# Nanobody Mutations Against a PqqD Family Protein

The target is a PqqD family protein from unclassified *Sphingomonas*, and the binder is a nanobody. Residues are numbered sequentially along each chain shown.

Target sequence: MDIAPDAIIVRTSEALATEVDGEVVLIRIEDGVYFGLDQIGTEIWRRLAAPKQVSVLFEELREHFEGDSGRIEQETLAFLAELAENRLVLPA

Starting nanobody sequence: DVQLQASGGGSVQAGGSLRLSCVASQNVFTFNLVGWYRQVPGSQRERVALIGLRLISYAGSVEGRFTISRDNAKNSIYLQMNNLKPEDSAVYYCRALGSREYWGQGTQVTVSS

Co-folded model of the target and the binder:
């Protein structure tokens, strides 16, 4: 599934979130599945605390991380797809 | 076309360990959501562990006992299963989900009490 740059992404209300050693851990309420995010995934998750347009997210990450902007966008889209596949984020 | 080949199953006593491997014929694990599922006859297939680019997940029933890992150089994922219990007995399947979905043929794990 392609996520458009103008799409607005929101966190699910059906997961509990905590942090362990600066990395986010999520528990999906419906089935109790645990999800551990790495440092970069944690940074992206934190930026979704309120509804976020994907293109705005890209701008924020490009300013926060050093690296090729095309690769940053590609990896961010892959991660958003992972979150959506696991019903941890939704389109607004 | 892409084939996933799972191995490492077998019979073990409760408390024992096994390590499952899944080898892909092509590089399908690097940026895909990949992992392990298991199925007992008469039941639905259960997610056991997943590993993605930024995310690792485990079913609550296996948290702390199972560890998923990925070796991109070998086009492989692994499931280290420790402190096995009879309820872990199942056929274990590897899966890769990207632009397409791929499943391995499964490997039987049998844990006797």
């Amino acid at each position: 599934m392609d996520i458009a740059p103008d799409a607005i992404i929101v966190r699910t209300s059906e997961a509990l979130a905590t942090e362990v050693d600066g990395e986010v851990v999520l528990i999906r309420i419906e089935d109790g599945v645990y999800f551990g995010l790495d440092q970069i995934g944690t940074e992206i998750w934190r930026r979704l605390a309120a509804p976020k347009q994907v293109s705005v997210l890209f701008e924020e990450l490009r300013e926060h991380f050093e690296g090729d902007s095309g690769r940053i966008e590609q990896e961010t889209l892959a991660f958003l797809a992972e979150l959506a596949e696991n019903r941890l984020v939704l389109p607004a | 076309d892409v084939q996933l080949q799972a191995s490492g199953g077998g019979s073990v006593q409760a408390g024992g360990s096994l390590r499952l491997s899944c080898v892909a014929s092509q590089n399908v694990f690097t940026f895909n959501l990949v992992g392990w599922y298991r199925q007992v006859p008469g039941s639905q297939r259960e997610r056991v562990a997943l590993i993605g680019l930024r995310l690792i997940s485990y079913a609550g029933s296996v948290e702390g006992r199972f560890t998923i890992s990925r070796d991109n150089a070998k086009n492989s994922i692994y499931l280290q299963m420790n402190n096995l219990k009879p309820e872990d007995s199942a056929v274990y399947y590897c899966r890769a989900l990207g632009s397409r979905e791929y499943w391995g043929q499964g490997t039987q794990v049998t844990v006797s009490s």

Every structure and every change in binding described here comes from a structure prediction model's view of the interface; none was measured in the lab.

## Val28Ile

In a hypothetical where the starting design, the best design so far, acquires Val28Ile in its first binding loop (CDR1), which direction would binding move?

Prediction: Downward, most likely. The mutant is predicted to bind worse, so Val28 stays. Val28 has no steady contact with the target, and the model gives no reliable placement for Ile28. The contacts therefore don't explain the drop. The swap is chemically mild, adding a little greasy bulk.

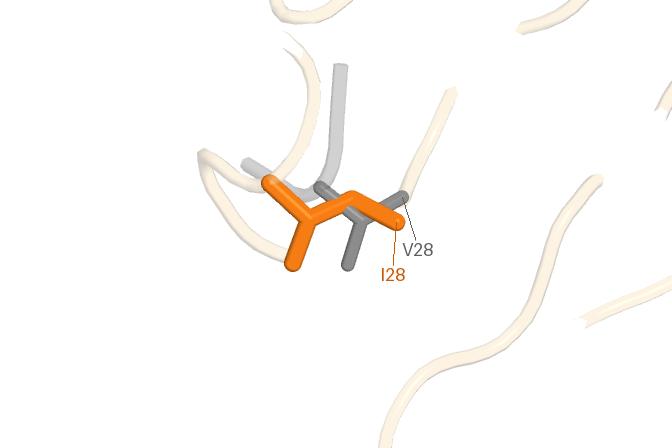
Close-up of Val28Ile, with the old side chain in gray and the new one in orange; target residues are blue in these views, but none is close enough to be drawn here. The close-ups each come from a single predicted structure, whose polar contacts are dashed; some don't hold up in repeat predictions, and the text doesn't count them.

## Leu53Lys

What is your verdict on Leu53Lys, in the second binding loop (CDR2): a help, a hindrance, or neither for binding the target?

Prediction: A hindrance. Predicted binding falls by a large margin, and Leu53 is kept. Leu53 rests against the target's helix residue Glu75, and its backbone hydrogen-bonds to Glu82. With Lys53, no dependable pose remains. Lysine's positive charge might seem suited to these acidic neighbors, but it apparently can't replace a greasy side chain here.

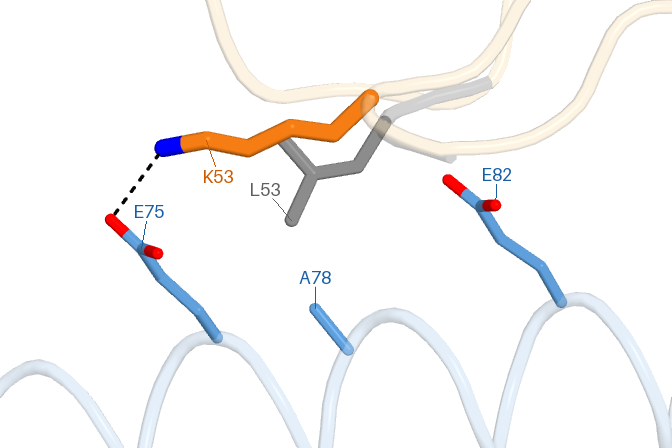
Close-up of Leu53Lys with the target's Glu75, Ala78 and Glu82.

## Arg54Lys

Answer with up, down, or flat: how does Arg54Lys, also in CDR2, affect binding?

Prediction: Down. The predicted loss is large, and Arg54 remains. Arg54 forms salt bridges with the target's Asp38 and Glu75, shares a backbone-to-backbone hydrogen bond with Asp38, and lies against Asp38, Ile40, Gly41 and Phe79. The model can't settle Lys54 into a trustworthy position. Lysine is positive too, so charge alone is probably not enough.

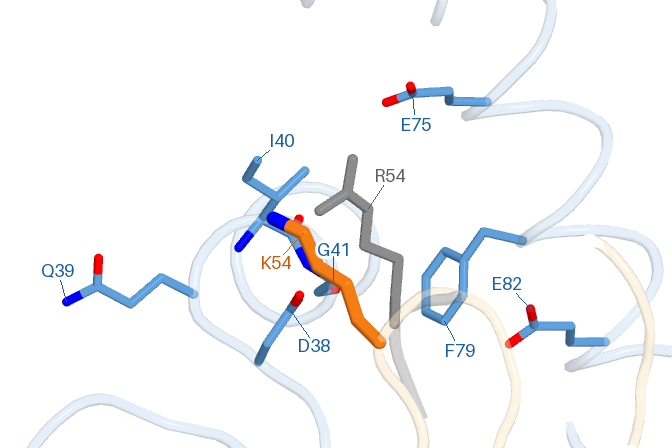
Close-up of Arg54Lys, with the mutant laid onto the earlier design's pose, beside the target's Asp38, Gln39, Ile40, Gly41, Glu75, Phe79 and Glu82.

## Tyr58Trp

Determine whether the Tyr58Trp mutant, changed near the end of CDR2, retains, exceeds, or falls short of the binding of the best design so far.

Prediction: Exceeds it. The predicted gain is large, and Trp58 is carried forward. Tyr58 offers only a backbone-to-backbone hydrogen bond with the target's strand residue Tyr34. Trp58 keeps that bond and also covers Tyr34, Phe35 and Gly36. The binder's Gly60 gains a backbone pairing with the target's Gly32, while Leu33 loses its contact with Glu85. Tryptophan's larger aromatic surface likely suits this strand.

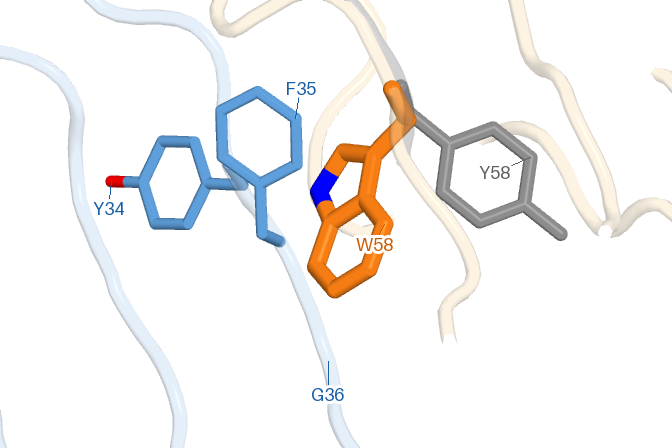
Close-up of Tyr58Trp with the target's Tyr34, Phe35 and Gly36.

## Gly52Ala

In a hypothetical where the best design so far, now carrying Trp58, acquires Gly52Ala in CDR2, which direction would binding move?

Prediction: Downward, most likely. Predicted binding drops far, and Gly52 stays. Glycine only grazes the target's Glu82, so little direct contact is at stake, yet Ala52 leaves the model without a firm pose. One inference is that even a small side chain is unwelcome at this position.

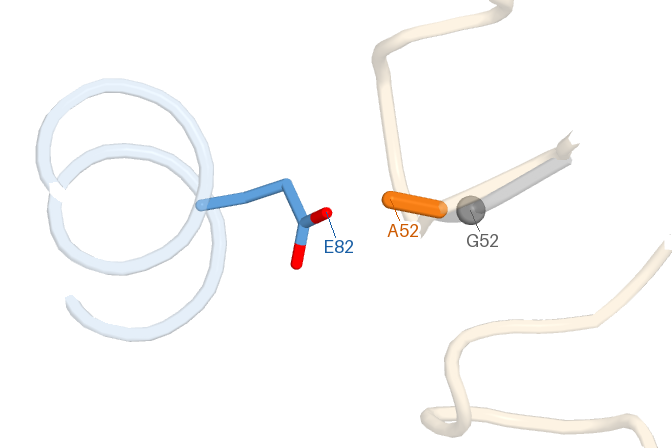
Close-up of Gly52Ala with the target's Glu82.

## Arg54Leu

What is your verdict on Arg54Leu in CDR2: a help, a hindrance, or neither for binding the target?

Prediction: A hindrance. The mutant is predicted to be far weaker, and Arg54 is retained. Leu54 still touches the target's Phe79, and its backbone hydrogen-bonds to Glu82. It loses both salt bridges, to Asp38 and Glu75, along with the backbone pairing to Asp38. An uncharged side chain can't answer those two acids, which probably accounts for much of the loss.

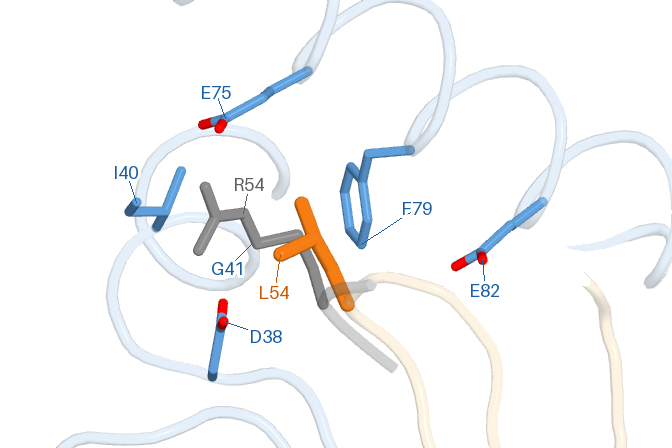
Close-up of Arg54Leu with the target's Asp38, Ile40, Gly41, Glu75, Phe79 and Glu82.

## Trp58Val

Answer with up, down, or flat: how does the Trp58Val mutant affect binding?

Prediction: Down. The predicted fall is large, and Trp58 is kept. Val58 preserves the backbone pairing with the target's Tyr34 but gives up the side-chain contacts with Tyr34, Phe35 and Gly36. Elsewhere, Leu33 regains Glu85, while Leu55 loses Glu82 and Gly60 loses Gly32. Valine is probably too small to cover the strand as tryptophan does.

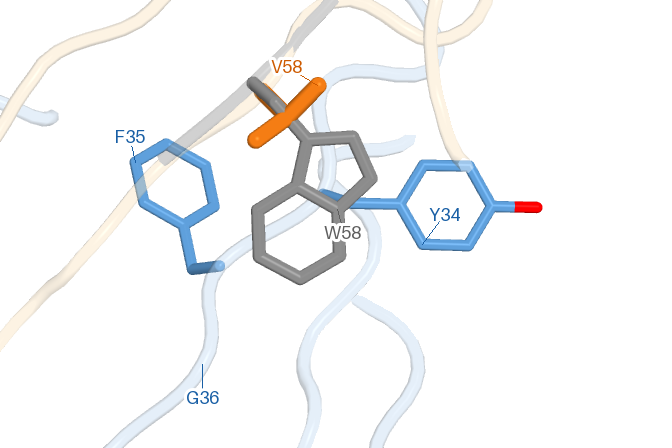
Close-up of Trp58Val with the target's Tyr34, Phe35 and Gly36.

## Ser57Ala

Determine whether the Ser57Ala mutant, changed in CDR2, retains, exceeds, or falls short of the binding of the best design so far.

Prediction: Falls short of it. Predicted binding is far worse, and Ser57 stays. Both Ser57 and Ala57 sit against the target's strand residue Phe35, and no other contact change is seen. The listed contacts therefore don't explain the size of this loss. Alanine is slightly smaller than serine and lacks its hydroxyl group.

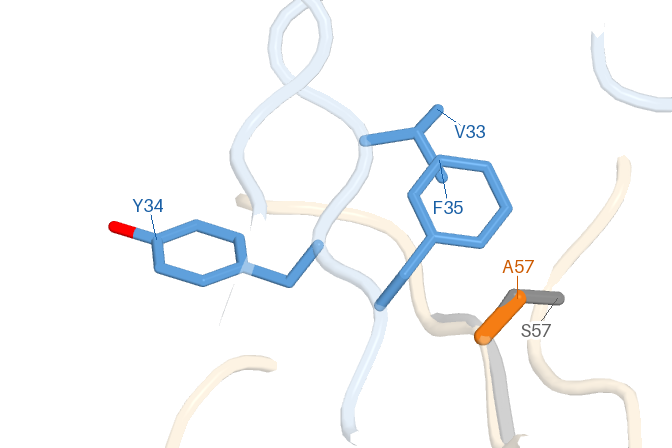
Close-up of Ser57Ala with the target's Val33, Tyr34 and Phe35.

## Leu55Pro

In a hypothetical where the best design so far acquires Leu55Pro in CDR2, which direction would binding move?

Prediction: Downward, most likely. The predicted loss is large, and Leu55 remains. Leu55 nestles among the target's Phe35, Leu37, Phe79 and Glu82, bridging strand and helix. Pro55 yields no pose that can be relied on. Proline's ring stiffens the backbone and gives a different greasy shape, either of which may disturb this snug contact.

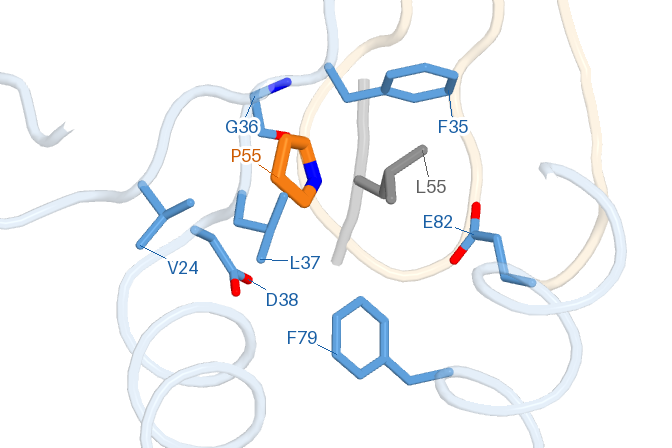
Close-up of Leu55Pro, with the mutant laid onto the earlier design's pose, beside the target's Val24, Phe35, Gly36, Leu37, Asp38, Phe79 and Glu82.

## Leu53Trp

What is your verdict on Leu53Trp in CDR2: a help, a hindrance, or neither for binding the target?

Prediction: A hindrance. The mutant is predicted to bind worse, and Leu53 is kept. Oddly, Trp53 touches more of the target's helix: Glu75, Ala78 and Phe79, plus a backbone hydrogen bond to Glu82, where Leu53 reaches only Ala78. The binder's Gly60, however, loses its pairing with Gly32. Tryptophan's bulk may cost more than its contacts return, though the contacts don't settle the matter.

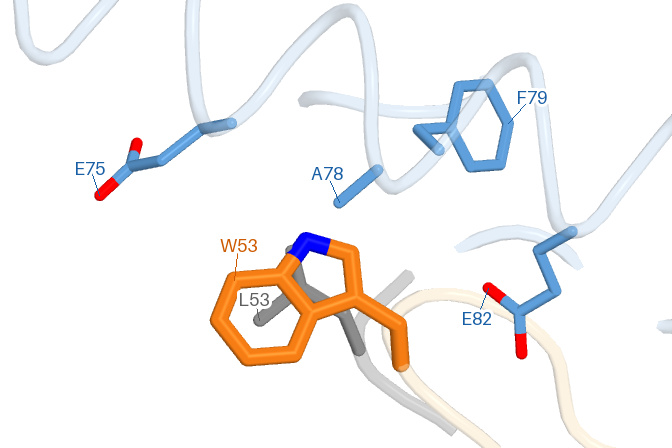
Close-up of Leu53Trp with the target's Glu75, Ala78, Phe79 and Glu82.

## Arg54Gly

Answer with up, down, or flat: how does the Arg54Gly mutant affect binding?

Prediction: Down. Predicted binding declines sharply, and Arg54 stays in place. Arginine's salt bridges to the target's Asp38 and Glu75, and its contacts with Asp38, Ile40 and Phe79, all depend on a long, charged side chain. Glycine has none, and the model finds no secure pose. Losing both reach and charge is the likely problem.

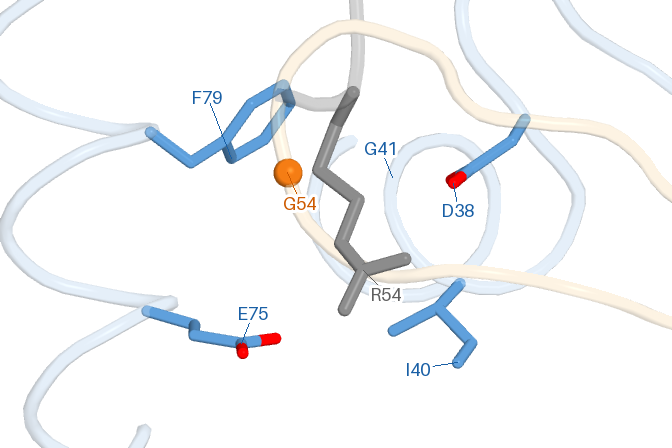
Close-up of Arg54Gly with the target's Asp38, Ile40, Gly41, Glu75 and Phe79.

## Ile56Met

Determine whether the Ile56Met mutant, changed in CDR2, retains, exceeds, or falls short of the binding of the best design so far.

Prediction: Retains it. Predicted binding is about the same, so the mutation is not carried forward. Residue 56 meets the target through a backbone-to-backbone hydrogen bond with Gly36, and Met56 keeps it. Gly60 loses its pairing with Gly32, with no clear penalty. Since the backbone does the work here, swapping one greasy side chain for another probably matters little.

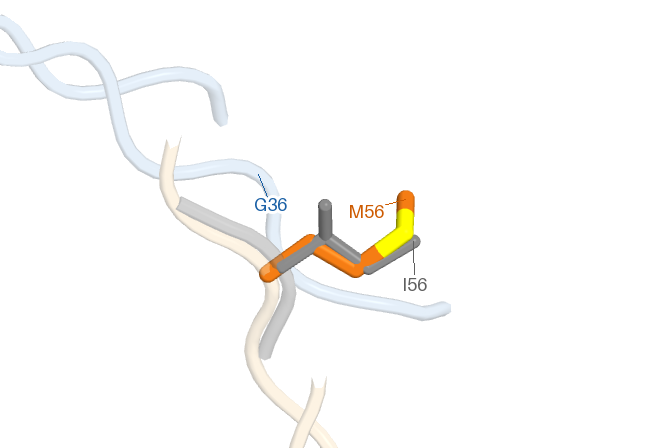
Close-up of Ile56Met with the target's Gly36.

## Gly52Asp

In a hypothetical where the best design so far acquires Gly52Asp, which direction would binding move?

Prediction: Downward, most likely. The predicted drop is large, and Gly52 is retained. Glycine's light brush with the target's Glu82 gives way to a mutant with no clear pose. Aspartate adds a negative charge near an acidic residue, but uncharged Ala52 also fares far worse, so the presence of a side chain may be the broader problem.

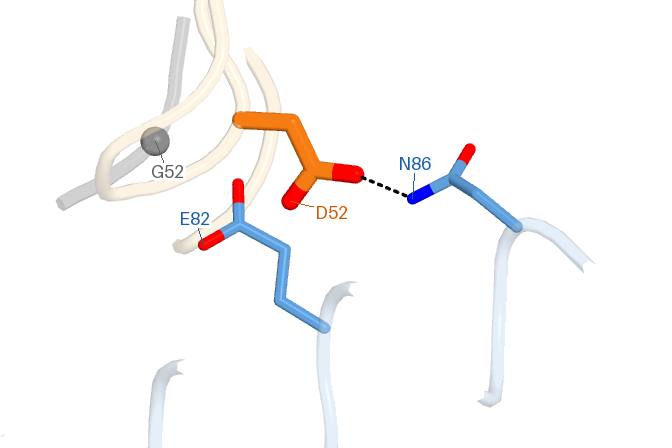
Close-up of Gly52Asp with the target's Glu82 and Asn86.

## Ser57Ile

What is your verdict on Ser57Ile: a help, a hindrance, or neither for binding the target?

Prediction: A help. The mutant is predicted to bind better, and Ile57 joins Trp58 in the best design so far. Residue 57 touches the target's Phe35 before and after. Elsewhere, Leu33 gains Glu82 while Leu55 loses it. Isoleucine offers a larger greasy surface to aromatic Phe35 than serine or alanine can, a plausible source of the gain.

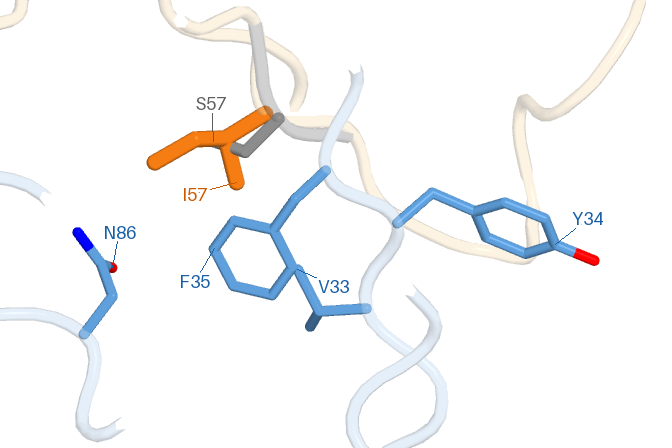
Close-up of Ser57Ile with the target's Val33, Tyr34, Phe35 and Asn86.

## Gly52Arg

Answer with up, down, or flat: how does the Gly52Arg mutant affect binding?

Prediction: Down. Predicted binding is far worse, and Gly52 remains. Arginine's positive charge might be expected to favor the target's nearby Glu82, yet the model offers no convincing pose. Alanine, aspartate and arginine differ in charge and size but share a side chain that glycine lacks, so crowding is the simplest inference.

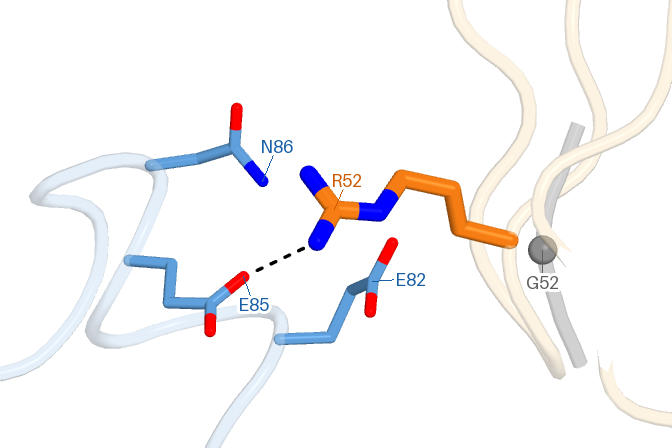
Close-up of Gly52Arg with the target's Glu82, Glu85 and Asn86.

## Trp58Ile

Determine whether the Trp58Ile mutant retains, exceeds, or falls short of the binding of the best design so far.

Prediction: Falls short of it. The predicted shortfall is large, and Trp58 stays. Like Val58, Ile58 keeps the backbone pairing with the target's Tyr34 but loses side-chain contact with Tyr34, Phe35 and Gly36. Greasiness alone seems insufficient; the broad aromatic surface is probably what counts.

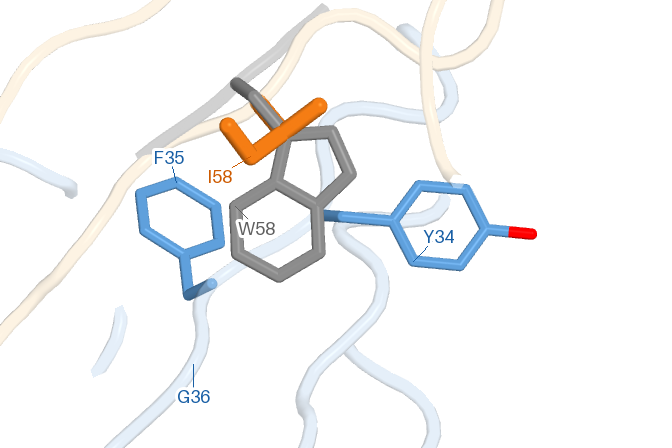
Close-up of Trp58Ile with the target's Tyr34, Phe35 and Gly36.

## Trp58Tyr

In a hypothetical where the best design so far acquires Trp58Tyr, restoring the starting residue beside Ile57, which direction would binding move?

Prediction: Downward, most likely. The predicted loss is large, and Trp58 is kept. Tyr58 holds the backbone pairing and still touches the target's Tyr34, but no longer reaches Phe35 or Gly36. Tyrosine is aromatic too, so the inference is that tryptophan's extra surface matters.

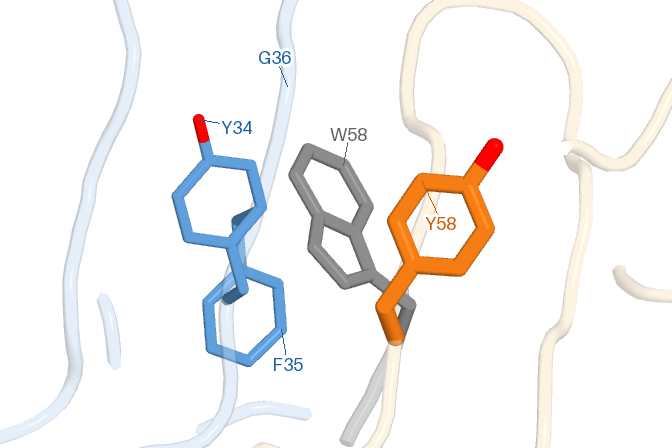
Close-up of Trp58Tyr with the target's Tyr34, Phe35 and Gly36.

## Leu55Tyr

What is your verdict on Leu55Tyr: a help, a hindrance, or neither for binding the target?

Prediction: A hindrance. Predicted binding is much weaker, and Leu55 remains. Leu55 lies against the target's Phe35 and Leu37, whereas Tyr55 has no pose worth trusting. Tyrosine is bulkier and carries a polar hydroxyl group, so it may fit this greasy site poorly.

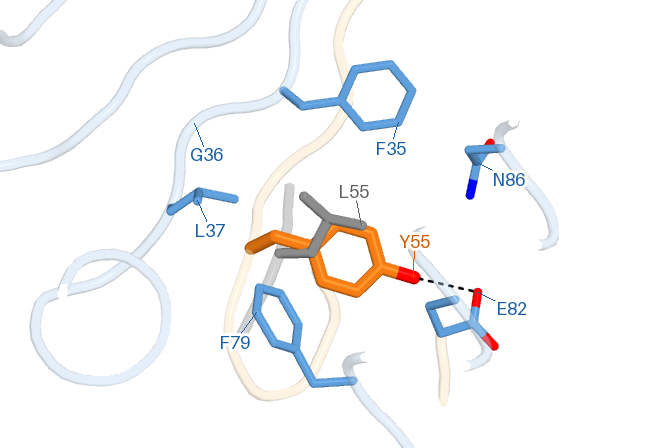
Close-up of Leu55Tyr with the target's Phe35, Gly36, Leu37, Phe79, Glu82 and Asn86.

## Leu53Phe

Answer with up, down, or flat: how does the Leu53Phe mutant affect binding?

Prediction: Up. The mutant is predicted to bind better, and Phe53 is adopted. Leu53 touches only the target's Glu75; Phe53 adds Ala78 and Phe79, and its backbone hydrogen-bonds to Glu82. Arg54 also gains a backbone bond to Glu82, and Leu55 gains Phe79 and Glu82. Leu33 loses Glu82, and Arg47 loses its hydrogen bond to Asn86. An aromatic ring of moderate size probably suits this helix face.

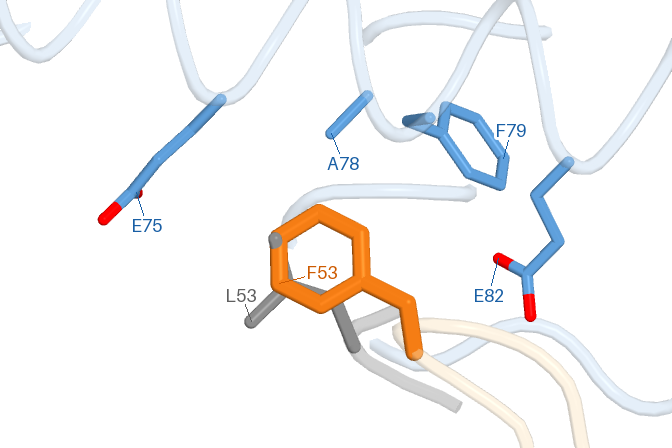
Close-up of Leu53Phe with the target's Glu75, Ala78, Phe79 and Glu82.

## The Final Design

The overall best design carries Leu53Phe/Ser57Ile/Tyr58Trp and is predicted to bind far better than the starting nanobody.

Final nanobody sequence: DVQLQASGGGSVQAGGSLRLSCVASQNVFTFNLVGWYRQVPGSQRERVALIGFRLIIWAGSVEGRFTISRDNAKNSIYLQMNNLKPEDSAVYYCRALGSREYWGQGTQVTVSS

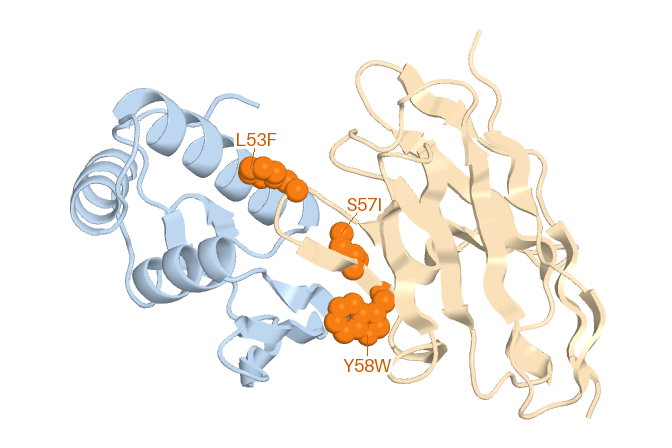
The whole final complex, with the target in pale blue, the binder in pale orange, and the side chains that differ from the start shown as orange spheres.

## What This Target Wants From a Binder

The predictions favor a CDR2 that spans two surfaces: the target's strand from Gly32 to Leu37 and its helix around Glu75 to Leu83.

Against the strand, position 58 favors tryptophan; tyrosine, valine and isoleucine all fare far worse in its place. Position 57 favors bulky, greasy isoleucine over serine, with alanine predicted to be poor. Position 56 contributes mainly through its backbone and tolerates isoleucine or methionine.

Between strand and helix, position 55 favors leucine, and proline and tyrosine are best avoided. Position 54 favors arginine, which combines reach with a positive charge for Asp38 and Glu75; lysine, leucine and glycine all lose heavily.

On the helix, position 53 favors phenylalanine. Lysine is predicted to be poor, and so, less severely, is tryptophan, although it was tried before Ile57 was present, so the two aromatics aren't compared on equal terms. Position 52 favors glycine, since every side chain tried there is costly.

One caution remains: the binder's Arg47 sits near the target's Arg28, a pairing of like charges that no mutation here tests.